Editing a minibinder against an SRPBCC family protein from Dermacoccus

The binder covers a helical stretch near the C-terminus of an SRPBCC family protein from Dermacoccus, along with neighboring loops and strands. This surface mixes tryptophans, a proline and small aliphatic side chains with histidines and positively charged arginines. Every structure here is a prediction, and every binding outcome is inferred from those structures without any measurement.

Target sequence: MKRIDVHADGPASVDAAWQAYVHVDRWRDWSPHMPPVEADAVVISPGAEGRWRLGPVTVGRFVITDVDAAARTWNWRVSVLGLTTTGEHRVEVRRSGCRCHMAMDLPPLVGHAYRPVAWWALHRLARSS

Starting binder, 85 residues: MTNEEAMDLAEEKFKKKYGKDKEAVKLFSKAKKAYLDFGNLEAELKDNPDKFTPEDDQELKDKLMKFAKELFKLYFHVKKIEAKQ

Binder helix 1 lies against target L109 and H112, helix 2 follows target A113 through W120, and helix 3 runs from target W120 past H33 toward L54 and L81. Each candidate is built from the current lead, initially the starting binder, and compared with it. All edits are in the binder.

The first candidate combines Y35->I, K61->V and L64->R. In helix 2, Y35 hydrogen-bonds to the backbone of target A113 and touches P116. In helix 3, K61 rests on target W120, and L64 on H33, V117 and W120. The set is predicted to destabilize the complex greatly and is dropped. The binder cannot be placed reliably, so its new contacts are unknown. Arginine in a largely nonpolar site is a plausible cause, though the edits cannot be separated.

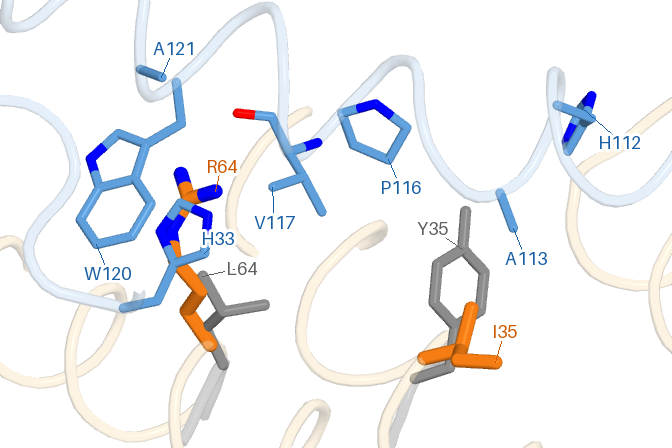
L64->R and Y35->I overlaid on the earlier pose near target H33, A113, V117 and W120, with old side chains gray, new ones orange and target residues blue. These views use one predicted model apiece and draw its polar contacts as dashes; some don't hold up in repeat predictions, and the text doesn't count them.

Next come L60->R and L64->W, replacing two helix 3 leucines that both contact target W120. They are expected to hurt badly, and the lead stays. Again no dependable pose emerges. Added charge at 60 or added bulk at 64 may spoil the fit around the tryptophan.

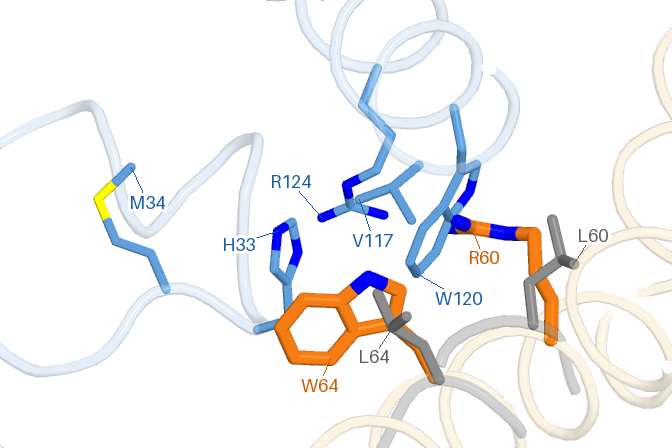
L64->W and L60->R overlaid on the earlier pose near target H33, V117 and W120.

K46->E changes a helix 2 lysine that lies against target W119, close to the like charge of R115. The edit is predicted to stabilize the complex, and this candidate becomes the current lead. E46 keeps the W119 contact and forms a salt bridge with R115, so repulsion has probably become attraction.

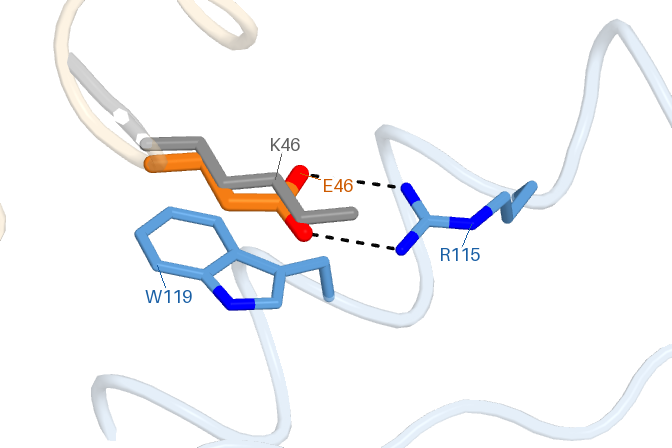
K46->E beside target R115 and W119.

E46->A then trims away the glutamate that pairs with target R115 and touches W119. The candidate is inferior by the score, so E46 stays. Alanine still reaches W119, but the bridge is gone, and binder E42 and F52 lose contact with W119. Removing the like charge apparently accounts for only part of what glutamate offers.

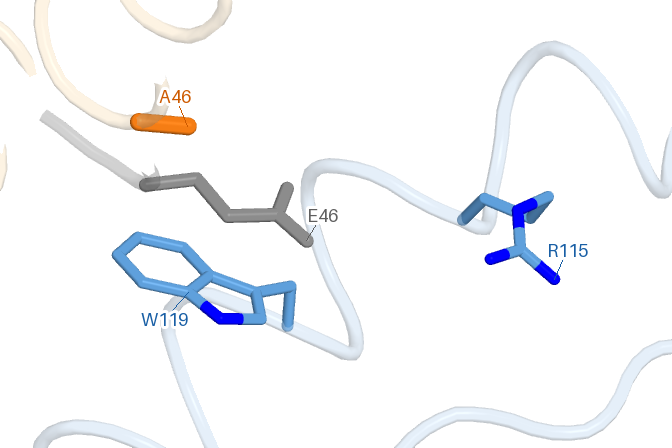
E46->A beside target R115 and W119.

One turn earlier in helix 2, E42->Y replaces a residue lying across target P116 and W119. This is predicted to be very harmful and is not kept. Tyrosine touches the same residues, yet the E46 bridge to R115 breaks and binder F52 leaves W119 and H123. The ring may be displacing its neighbors.

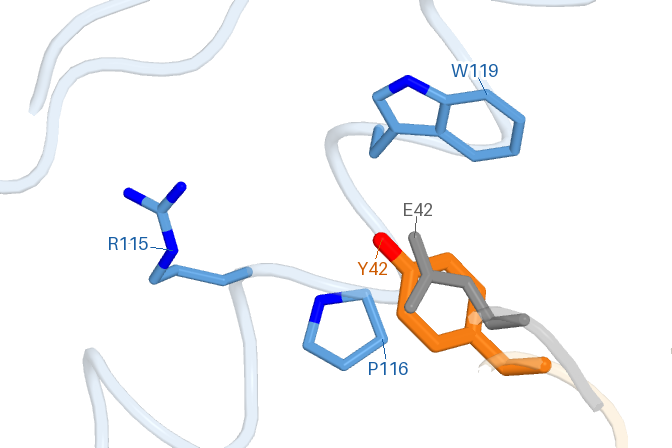
E42->Y among target R115, P116 and W119.

F52->D is paired with L60->R. F52, in the loop between helices 2 and 3, contacts target W119, W120 and H123, while L60 contacts W120. The candidate is far inferior by the score and is set aside. Its placement is too uncertain to read contacts from. Both edits put charge where nonpolar side chains cover aromatic rings, and either could be responsible.

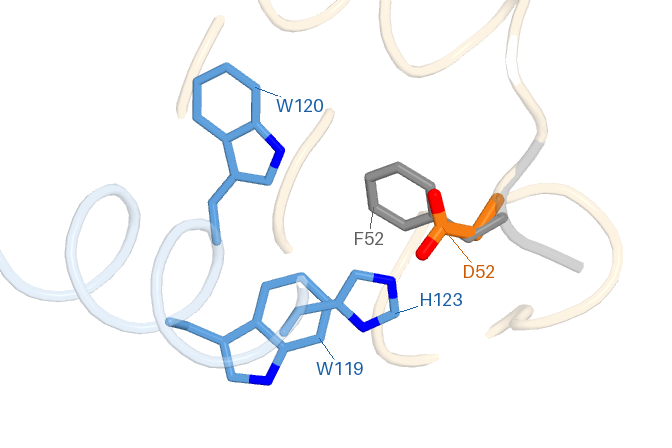
F52->D overlaid on the earlier pose near target W119, W120 and H123.

The next candidate moves a hydroxyl, with Y35->F and F72->Y. In the current lead, Y35 touches target A113 and hydrogen-bonds to its backbone, while F72 in helix 3 has no consistent partner. The pair is expected to help, and both edits carry forward. F35 gives up the hydrogen bond but meets H112, A113 and P116, and Y72 remains without a stable contact. Better ring packing at 35 is a reasonable guess, although neither edit is tested alone.

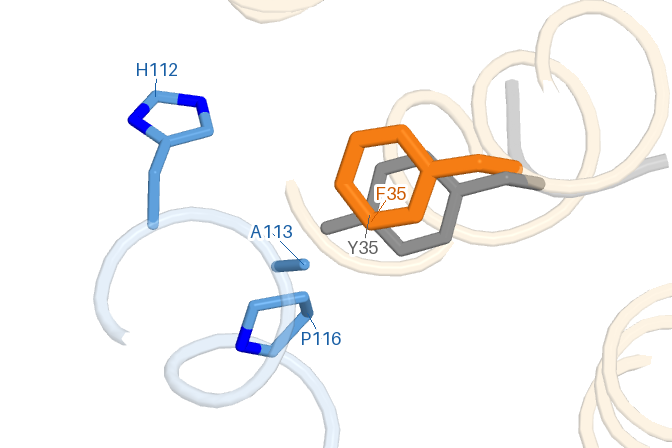
Y35->F beside target H112, A113 and P116.

E42->R reverses the charge of the side chain over target P116 and W119. It is predicted to destabilize the complex strongly, leaving the lead unchanged. Arginine keeps both contacts, but the E46 bridge to R115 is lost, as is the contact of F35 with H112. A long cation probably sits poorly so near R115, and new contacts from binder Y72 and Y75 to target L81 do not compensate.

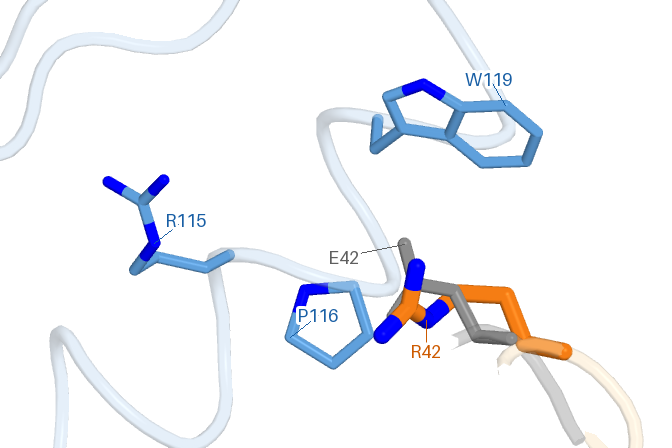
E42->R among target R115, P116 and W119.

F35->E comes with K61->R. F35 covers target H112, A113 and P116. K61 touches H33 and W120, makes a backbone hydrogen bond with H33, and sits near the like charge of R124. Together they are expected to hurt considerably, and neither is retained. E35 only grazes the ring's former partners, while R61 loses H33 and remains near R124. Lost packing at either position could explain the drop.

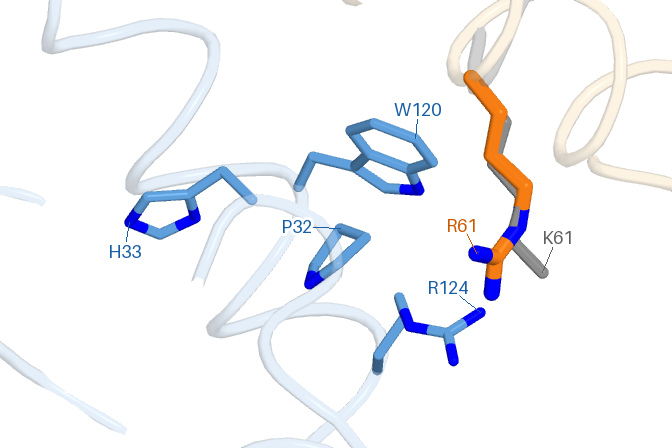
K61->R among target P32, H33, W120 and R124.

E46->F and K61->T remove the glutamate bridging to target R115 and the lysine beside H33, W120 and R124. The combination is predicted to be harmless, with no real gain, so the lead holds. F46 lies against W119, T61 touches P32 and hydrogen-bonds to W120, and binder E42 takes over the bridge to R115. That substitute bridge, or relief of repulsion at 61, may offset the loss of E46.

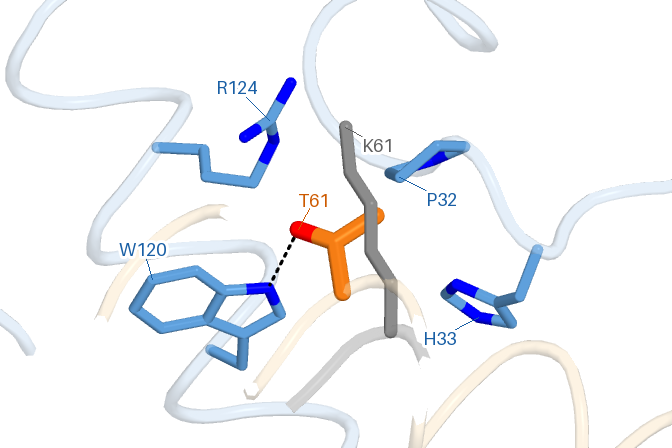
K61->T among target P32, H33, W120 and R124.

G39->A and L45->F enlarge two helix 2 residues. G39 has no regular target contact, and L45 just brushes target W119. The pair is predicted to be markedly harmful and is discarded. A39 skims P116 and F45 meets W119, while binder F52 loses W119 and F35 loses H112. Crowding is possible, but the contacts do not fully explain so large a drop.

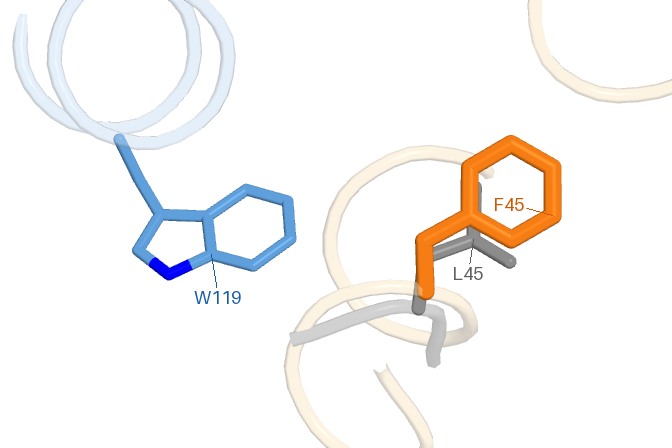
L45->F beside target W119.

In helix 1, L9->I alters a leucine resting against target L109. The score is essentially unchanged, and L9 stays. Isoleucine makes only faint contact with L109, which suggests that close packing here matters little.

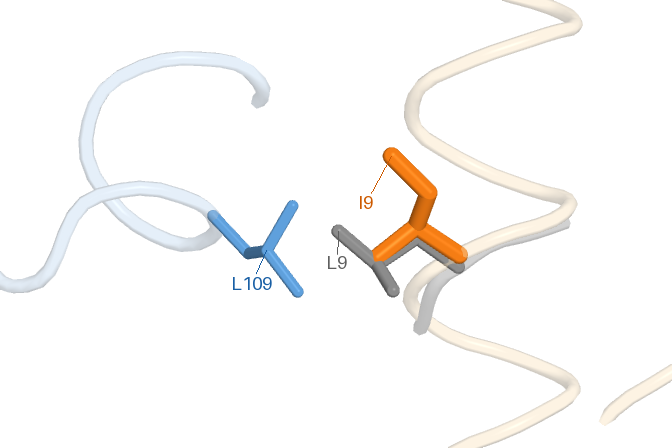
L9->I beside target L109.

T2->H accompanies E42->W. T2, in the N-terminal loop, lightly touches target H112, and E42 spans P116 and W119. This candidate is expected to hurt severely and goes no further. No trustworthy pose is found. The earlier single edits at 42 point toward the bulky tryptophan, though H2 cannot be cleared.

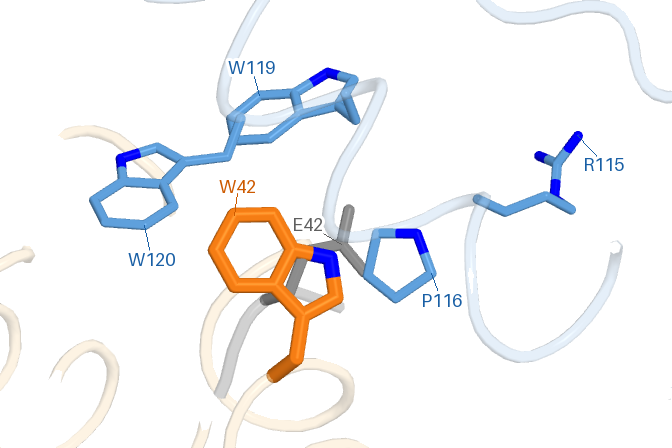
E42->W overlaid on the earlier pose near target R115, P116, W119 and W120.

F52->M, K61->M and L64->V change three residues that touch target W120. F52 also contacts W119 and H123, K61 lies by H33 and R124, and L64 meets H33. The candidate is superior by the score and becomes the current lead, with all three edits. M52 keeps W119 and H123, M61 lies against P32 and W120, and V64 touches H33, V117 and W120. Binder E42 gains a bridge to R115, and P49 reaches W119. Less repulsion near R124 and an easier nonpolar fit may both contribute, but the credit belongs to the group.

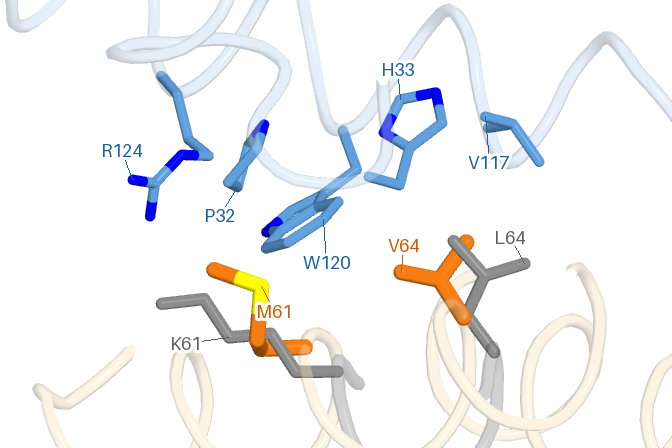
K61->M and L64->V among target P32, H33, V117, W120 and R124.

M61->E puts an acid in place of the methionine contacting target P32 and W120. It is predicted to be neutral, so M61 remains. Glutamate keeps both contacts and adds a salt bridge with R124. The cost of taking its charge partly out of water may cancel that attraction.

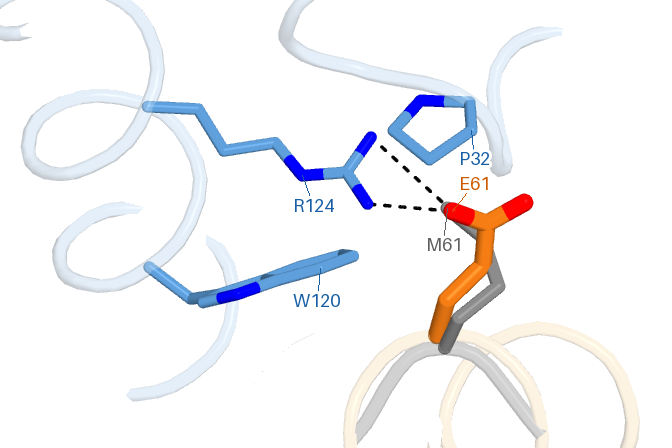
M61->E among target P32, W120 and R124.

L9->N, F38->L and F67->Y touch all three helices. L9 contacts target L109, F38 spans P116, V117 and W120, and F67 grazes A113 and V117. The set is predicted to destabilize the complex substantially and is not adopted. N9 still meets L109, and Y67 touches V117 and hydrogen-bonds to the A113 backbone. L38, however, reaches only P116, and binder D57 loses its hydrogen bond to W120. The missing ring at 38 is a likely contributor, though it is not isolated.

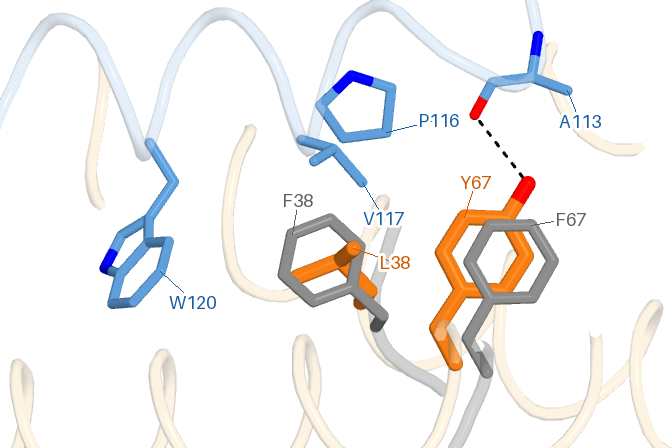
F38->L and F67->Y among target A113, P116, V117 and W120.

F38->W enlarges the helix 2 ring that sits against target P116, V117 and W120. This edit is predicted to be highly harmful, and F38 stays. The complex no longer has a reliable arrangement, suggesting that the space fits a phenyl ring but not an indole.

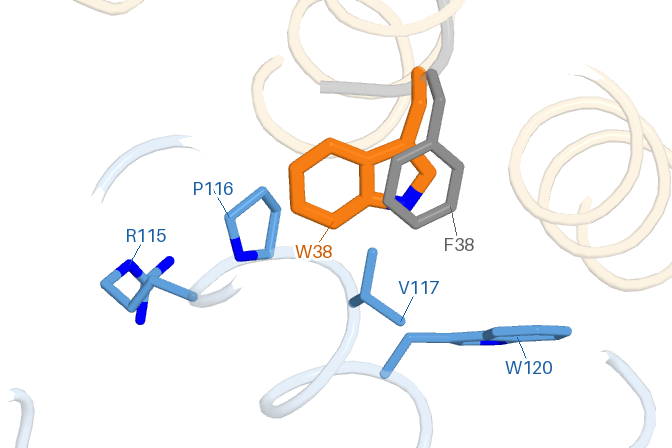
F38->W overlaid on the earlier pose near target R115, P116, V117 and W120.

The best design overall carries Y35->F, K46->E, F52->M, K61->M, L64->V and F72->Y. It is far superior to the starting binder by the score, and its interface is predicted with confidence.

Final binder: MTNEEAMDLAEEKFKKKYGKDKEAVKLFSKAKKAFLDFGNLEAELEDNPDKMTPEDDQELMDKVMKFAKELYKLYFHVKKIEAKQ

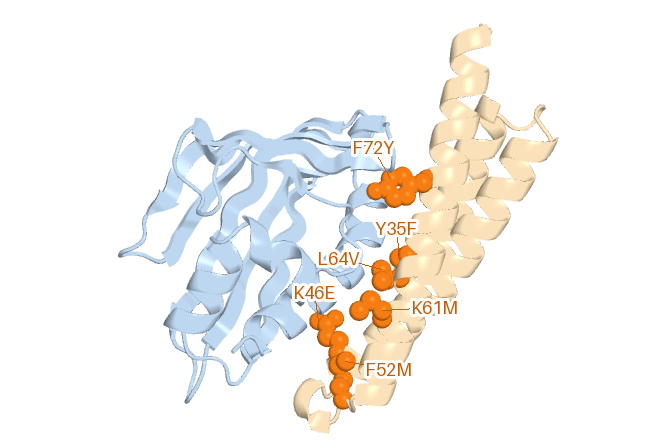
The whole final complex, with the target pale blue, the binder pale orange and side chains that differ from the start as orange spheres.

For this target, the predictions favor close nonpolar coverage of P116, V117, W119 and W120. On the binder, that means phenylalanine at 38, with F35 beside it over target A113 and P116, and moderately sized nonpolar side chains such as M52, L60 and V64 around the tryptophans. The preferences at 35, 52, 60 and 64 rest on grouped edits and are less certain.

The predictions also favor acids facing the target's arginines, most clearly binder E42 and E46 beside R115. Binder D57 and D50 pair with R124 and R127, although neither is varied. Position 61 accommodates methionine or glutamate about equally, so an extra salt bridge is not automatically a predicted gain. At the edges, position 9 tolerates leucine or isoleucine, and binder Y72, Y75 and F76 cover the target's nonpolar L54, V57, V59 and L81.

The clearest things to avoid, by these predictions, are tryptophan at 38, a bulky or positive residue at 42, and lysine or alanine at 46. Combinations that put charge at 35, 52, 60 or 64, or add bulk at 39 and 45, also fare poorly.